An antibody that covers this site on the ferrous iron transporter FeoA-like domain-containing protein, from unclassified Methanocorpusculaceae, faces a problem of mixed chemistry. Acidic and basic side chains lie among leucines and exposed backbone, and every polar group the binder buries needs a partner to replace the water it loses.

Target sequence: MTSPLVTLNCIPCGSSATVASLEHGAEITKRLLELGITRGTDITVLGNAPLGDPMIVRVRGCQFAIRRNEAKNILMEIA

Starting antibody Fv: VH: EVQLQQSGPELVKPGASVKISCKASGYTFTKYYMNWVKQSPEKSLEWIGEMIPQIGRATYNQNFKAKATLTVDQSSSTAYMQLKSLTSEDSAVYYCARLYRERGSGPNDRIDVWGTGTTVTVSS VL: DIQMTQSPASLSASVGATVTITCRTSENVFNRLAWYQQRQGKSPQLLVYAASNLADGVPSRFSGSGSGTQYSLKINSLQSEDVARYYCQHLFYPPYTFGGGTQLEIK

Structure prediction before any mutation:
Amino acid sequence: MTSPLVTLNCIPCGSSATVASLEHGAEITKRLLELGITRGTDITVLGNAPLGDPMIVRVRGCQFAIRRNEAKNILMEIA
Amino acid sequence: EVQLQQSGPELVKPGASVKISCKASGYTFTKYYMNWVKQSPEKSLEWIGEMIPQIGRATYNQNFKAKATLTVDQSSSTAYMQLKSLTSEDSAVYYCARLYRERGSGPNDRIDVWGTGTTVTVSS
Amino acid sequence: DIQMTQSPASLSASVGATVTITCRTSENVFNRLAWYQQRQGKSPQLLVYAASNLADGVPSRFSGSGSGTQYSLKINSLQSEDVARYYCQHLFYPPYTFGGGTQLEIK
Repeated sequence: MTSPLVTLNCIPCGSSATVASLEHGAEITKRLLELGITRGTDITVLGNAPLGDPMIVRVRGCQFAIRRNEAKNILMEIA
Repeated sequence: EVQLQQSGPELVKPGASVKISCKASGYTFTKYYMNWVKQSPEKSLEWIGEMIPQIGRATYNQNFKAKATLTVDQSSSTAYMQLKSLTSEDSAVYYCARLYRERGSGPNDRIDVWGTGTTVTVSS
Repeated sequence: DIQMTQSPASLSASVGATVTITCRTSENVFNRLAWYQQRQGKSPQLLVYAASNLADGVPSRFSGSGSGTQYSLKINSLQSEDVARYYCQHLFYPPYTFGGGTQLEIK
């Protein structure tokens, strides 16, 4: 059974997905690690800022913003 | 029975390239990630990178990004690693190894099956 | 990157002894730590994952423990077939580095 893989910027508002992989050395990976986000962590997309960027997400009860060009680099597994 | 059968030993000259194959059997190739590991003659182990066969995408140890290229052929359930611009420091045994992942689980990822190993010897 | 310090580098013990190999990490890996056994001339084999979970088919005389930055592999009732090199590896974030290895011998 193969789980679909997409980038975070393609996850619809209100949907959740699980981090599938992290890039060694990428700046967004450093930000994710500072927040305790690793492979296997669930991320919920809450919405966007008024112009559609950045995305607003929730992880472990905390909210933060991710720019869509950063989100394109985060591979996610959806159900 | 899950098996990862690797291609045979390579004896090559400095500056050459090699392509190592890792044929998977006994499981659904696209359900698991494939890792590659270098074992030096001094027996140290180094993680080279990880391939996601479902989409053909790899992540690399930065130390190997200029050296190694990971690819897959889904139709033959085979993973490949190409090593370029070989030097004597690349002489090693190279392993492919399957990563078991549980969806939504943090700590239970594990490399549960290792390939047979491919010895690369770069002559000086 | 996470540094993995494995000790001892080599170890000799009698059949029936209990031995312990340790792995220290430069930062918390949150129990995402595996142990492998590599017999002479063979590929590594998984012994323990998630710090303390025994892999399928591994004898119960092996056990893993630890948390944070300190982890251990324990072998009770050492047998001659346990002669091998042992490695720890973290699976927290890339690069997924290995310890330097521990060579176990029977005296």

All structures and binding effects here are model predictions, not experimental findings. H: and L: mark the binder's heavy and light chains, each numbered sequentially, and residues without a prefix belong to the target. Each candidate is compared with the parent sequence, the best design up to that point.

## Candidate 1

H:T59A in CDR-H2, paired with L:P94T in CDR-L3, ranks far lower. In the parent, H:T59 rests against E23 and L:P94 against L22 and H24, but the candidate has no reliable pose. Trimming the threonine or removing the rigid proline could each loosen the hold on this target loop.

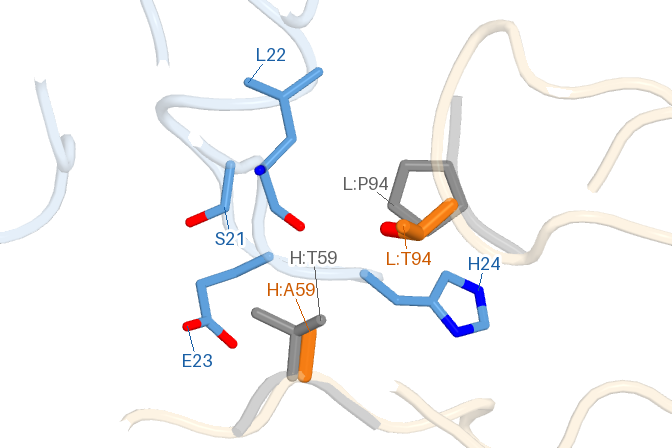
H:T59A and L:P94T near L22, E23 and H24, with old side chains gray, new ones orange and target residues blue. In every panel, a dashed line is a polar contact in that particular model; the text goes by what most predictions agree on, which may be fewer bonds.

## Candidate 2

With H:R101T in CDR-H3, the modelled interaction gets stronger, and this becomes the parent sequence. The arginine forms a salt bridge with E77 but sits near the like charge of R39. Threonine gives up both and packs against R39. The pose shifts, bringing H:Y33 and H:L99 onto R39 while contacts with M1, L75 and E23 are lost, so the gain may reflect the whole rearrangement.

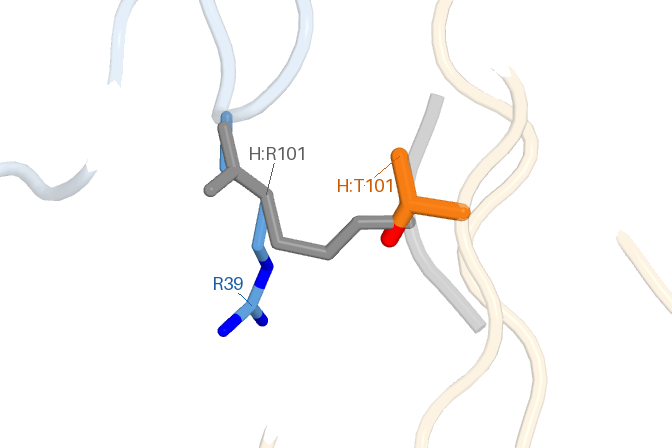
H:R101T beside R39.

## Candidate 3

The pairing of H:P107T in CDR-H3 and L:R32H in CDR-L1 is predicted to destabilize the complex greatly. The parent's proline lies against G36 and T38, and its arginine grazes L33 and T38. No dependable pose emerges, and either substitution could be disturbing the fit around T38.

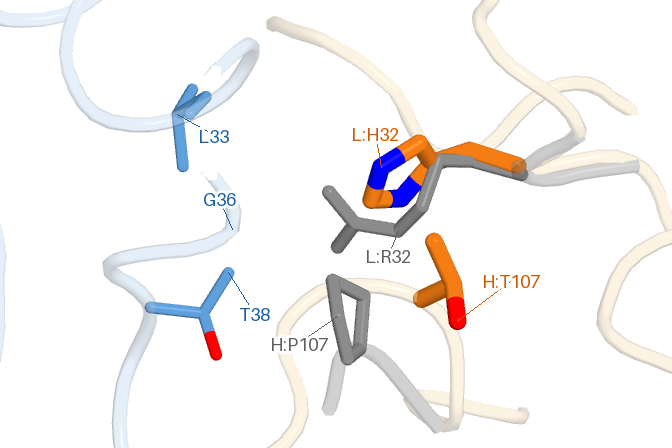
H:P107T and L:R32H near L33, G36 and T38.

## Candidate 4

H:T101R restores the arginine alongside L:F92H in CDR-L3, and the candidate ranks lower. H:R101 regains its E77 salt bridge, but the pose shifts and H:R103 loses its own to D42. Where L:F92 covers K30, L33 and E34, the smaller, more polar histidine meets T38, perhaps burying too little surface to compensate.

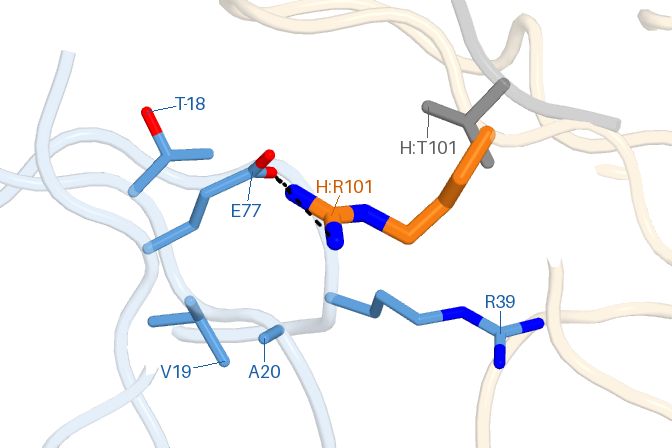
H:T101R among V19, A20, R39 and E77.

## Candidate 5

L:Y93K and L:P94L, neighbors in CDR-L3, make the modelled interaction much weaker. The parent's tyrosine hydrogen-bonds to the G25 backbone and lies across T29, K30 and L33, while its proline contacts H24. The candidate cannot be placed with confidence. Plausible costs include a positive charge near K30 and a less rigid loop.

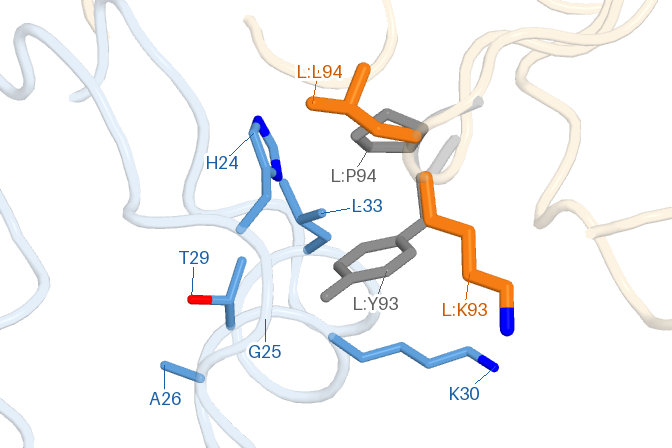
L:Y93K and L:P94L near H24, G25, K30 and L33.

## Candidate 6

Combining H:T101R with H:R103S in CDR-H3 ranks far lower. In the parent, H:T101 contacts R39, and H:R103 hydrogen-bonds to T18 and pairs with D42. The new pose is uncertain, but serine is uncharged and probably too short to replace that arginine.

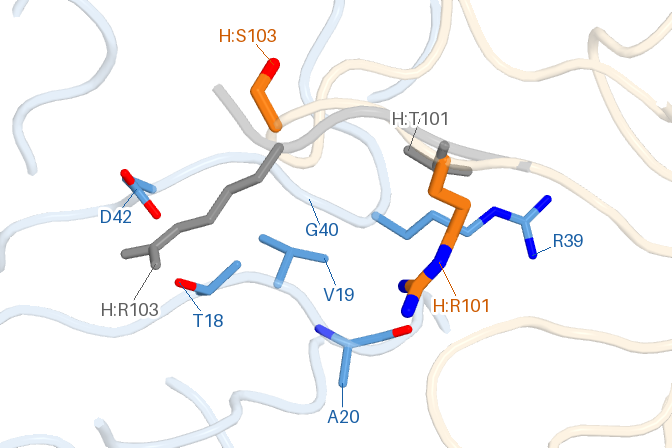
H:T101R and H:R103S near T18, R39 and D42.

## Candidate 7

H:T101R together with L:F92Y is predicted to stabilize the complex, and both pass into the parent sequence. H:R101, though again close to R39, pairs with E77 and hydrogen-bonds to the V19 backbone. L:Y92 settles on T38, away from the phenylalanine's patch around L33, and the shifted pose recovers contacts with L75 and E23.

Only L:92 distinguishes this candidate from candidate 4 and from the start, so with H:R101 present, tyrosine ranks above both histidine and phenylalanine. Its large ring and polar tip may suit the partly polar T38.

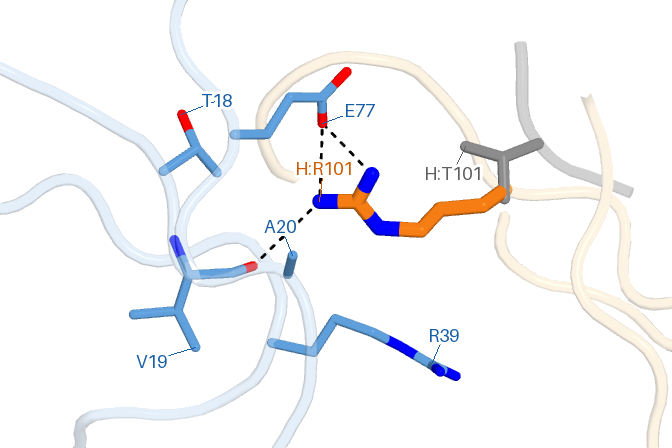
H:T101R with V19, R39 and E77.

## Candidate 8

With H:S105Q in CDR-H3 and L:Y96M in CDR-L3, the modelled interaction gets much weaker. The serine only brushes G40, whereas the glutamine residue makes a backbone hydrogen bond there and contacts T41. Methionine, however, largely loses the packing of L:Y96 against R39. Aromatic rings suit arginine's flat, charged end, so this loss may outweigh the new contacts.

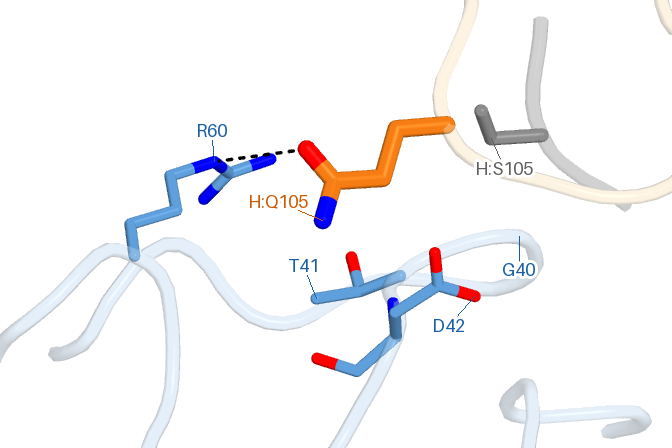
H:S105Q near G40, T41 and D42.

## Candidate 9

The CDR-H3 substitutions H:L99K and H:G104S rank far lower and leave the pose unresolved. In the parent, the leucine makes only slight contact with R39, and the glycine with T18 and G40. A lysine near R39 could be repelled, although the serine's share is unknown.

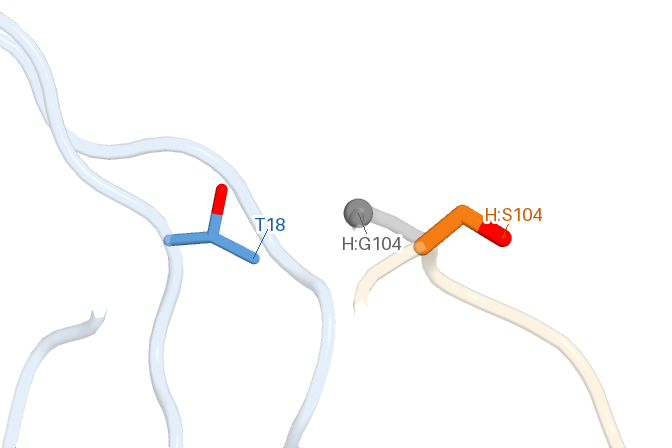
H:G104S beside T18.

## Candidate 10

H:I55M in CDR-H2 with L:Y92F is predicted to destabilize the complex sharply. The parent's isoleucine nestles against L5 and L75 and its tyrosine against T38, but the candidate has no trustworthy pose. Since the starting design has a defined interface with L:F92, flexible methionine may be a poor fit for the leucine patch.

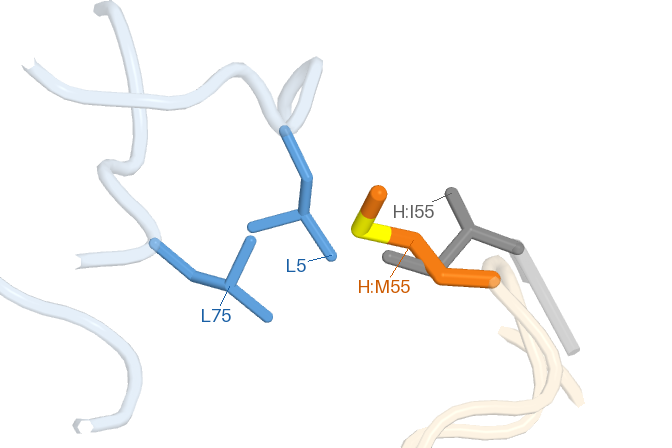
H:I55M near L5 and L75.

## Candidate 11

H:D109E in CDR-H3, joined by L:P95K in CDR-L3, ranks lower. Glutamate keeps the aspartate's salt bridge to R39, and lysine still contacts H24 as proline does. Some packing is gained nearby, but L:R32 loses its hydrogen bond to T38. The longer acid or the missing proline may distort the local geometry.

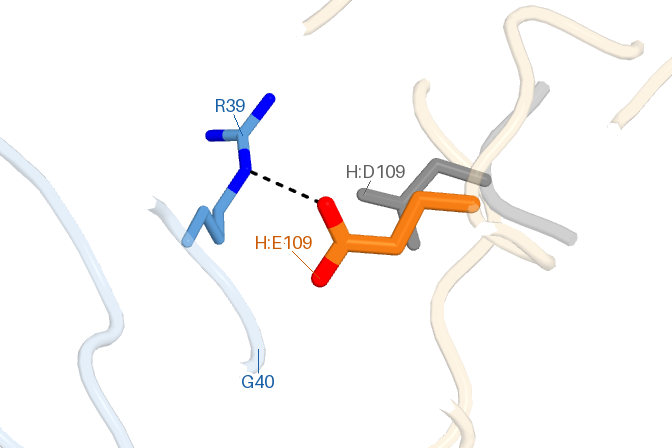
H:D109E beside R39 and G40.

## Candidate 12

The modelled interaction gets far weaker with H:R103S and L:Y96K. In this parent, H:R103 hydrogen-bonds to S3 and L:Y96 lies against R39. No reliable pose is found. Serine probably lacks the reach for S3, and lysine would put a like charge where an aromatic ring meets R39.

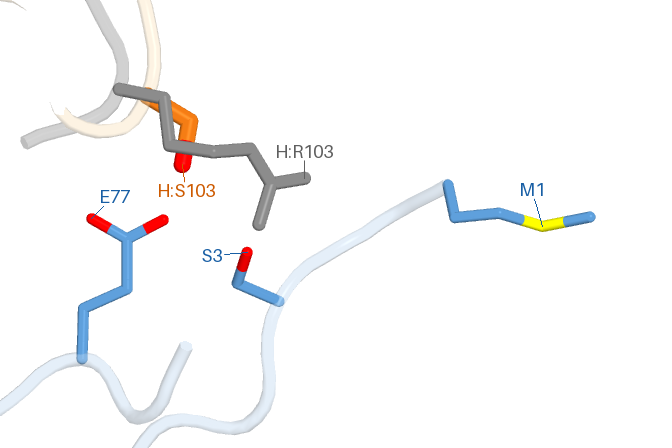
H:R103S near M1, S3 and E77.

## Candidate 13

L:P94I alone ranks far lower. The proline fits against L22 and H24, and with isoleucine the binder has no well-defined placement. Both are nonpolar, which suggests that proline's compact shape or backbone constraint is what matters. That would also fit the results with threonine and leucine here.

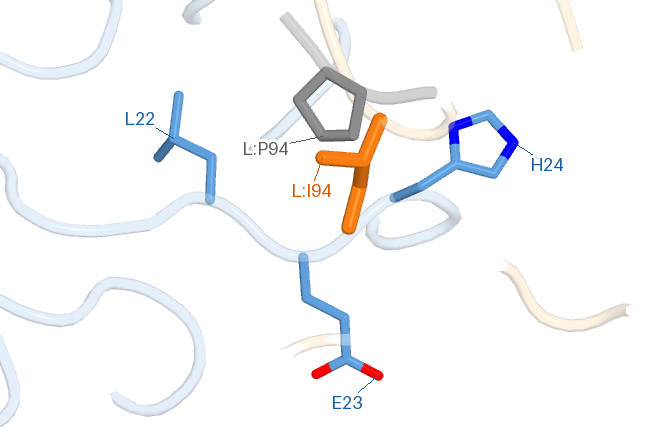
L:P94I near L22, E23 and H24.

## Candidate 14

H:R57K in CDR-H2 and H:G104R in CDR-H3 strengthen the modelled interaction, and both are carried forward. The parent's H:R57 merely skims L75, whereas lysine forms a salt bridge with E23. H:R104 reaches D42, beyond the glycine's light contact with T18 and G40. Each places a positive charge by an acid, so either or both could account for the gain.

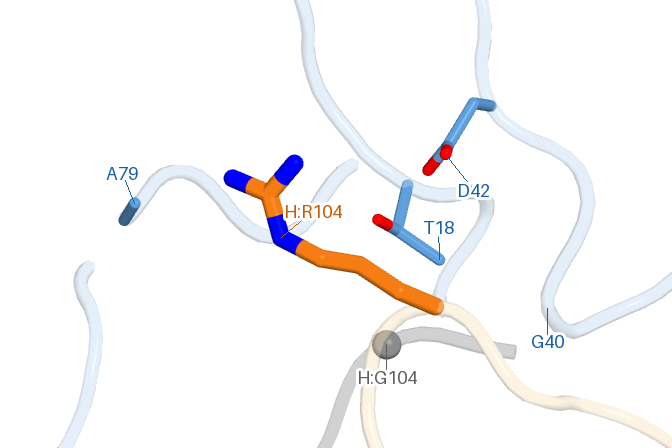
H:G104R near T18, G40 and D42.

## Candidate 15

H:P107D in CDR-H3 with L:N31K in CDR-L1 ranks higher and becomes the parent sequence. Neither position touches the target consistently before or after, so the contacts do not explain this result.

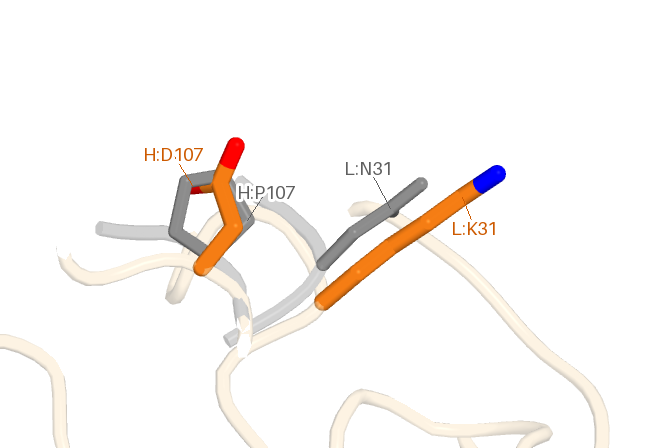
H:P107D and L:N31K, with no target residue close enough to draw.

## Candidate 16

H:I55F plus L:Y93L is predicted to destabilize the complex severely. Phenylalanine still meets L5 and L75, and leucine keeps the tyrosine's contact with L33 while adding T38. However, H:Q54 leaves L5, and the E23 salt bridge passes from H:K57 to H:K65. The bulkier ring may displace CDR-H2, though the loss of tyrosine could also matter.

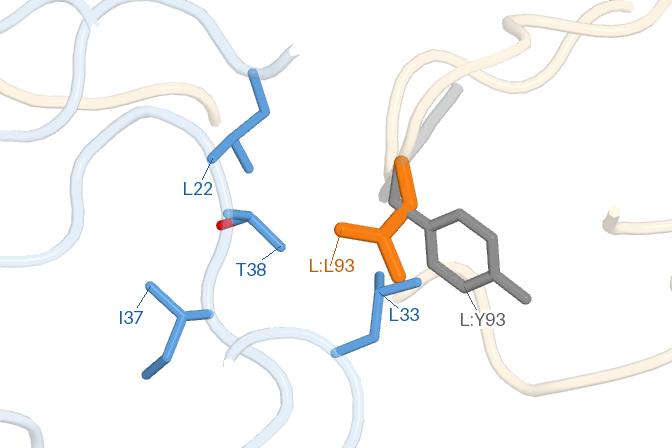
L:Y93L near L22, L33 and T38.

## What the predictions favor

Candidate 15 is the best design overall, ranking far above the start with a confidently predicted interface. It carries H:R57K, H:G104R, H:P107D, L:N31K and L:F92Y.

Final sequence: VH: EVQLQQSGPELVKPGASVKISCKASGYTFTKYYMNWVKQSPEKSLEWIGEMIPQIGKATYNQNFKAKATLTVDQSSSTAYMQLKSLTSEDSAVYYCARLYRERRSGDNDRIDVWGTGTTVTVSS VL: DIQMTQSPASLSASVGATVTITCRTSENVFKRLAWYQQRQGKSPQLLVYAASNLADGVPSRFSGSGSGTQYSLKINSLQSEDVARYYCQHLYYPPYTFGGGTQLEIK

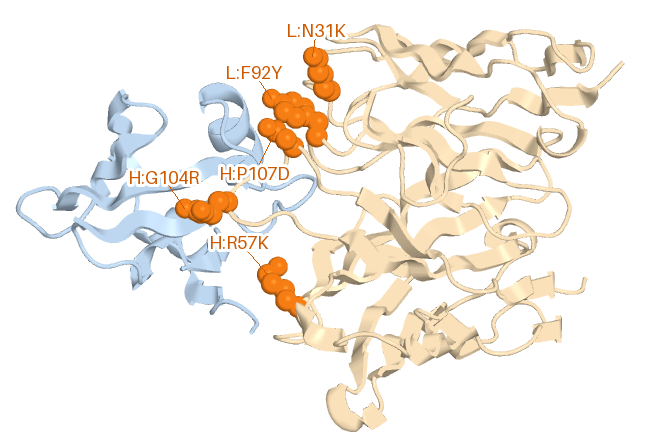
The final complex, with the target pale blue, the binder pale orange and side chains that differ from the start as orange spheres.

The predictions favor surrounding R39 with the acids H:E50 and H:D109 and the aromatic ring of L:Y96, while L:R32 hydrogen-bonds to its backbone and to T38. The target's acids call for positive partners, H:K57 for E23 and H:R101 for E77, the latter favored in combination with L:Y92 on T38.

The nonpolar contacts appear to depend on shape: branched H:I55 on L5 and L75, aromatic L:Y93 on L33, and the prolines L:P94 and L:P95 against H24. H:Y33 and H:Q54 supply hydrogen bonds to exposed target backbone.

The clearest substitution to avoid is replacing L:P94 with isoleucine. Evidence from paired substitutions also argues, less firmly, against new lysines near R39, methionine or phenylalanine at H:55, and serine in place of H:R103.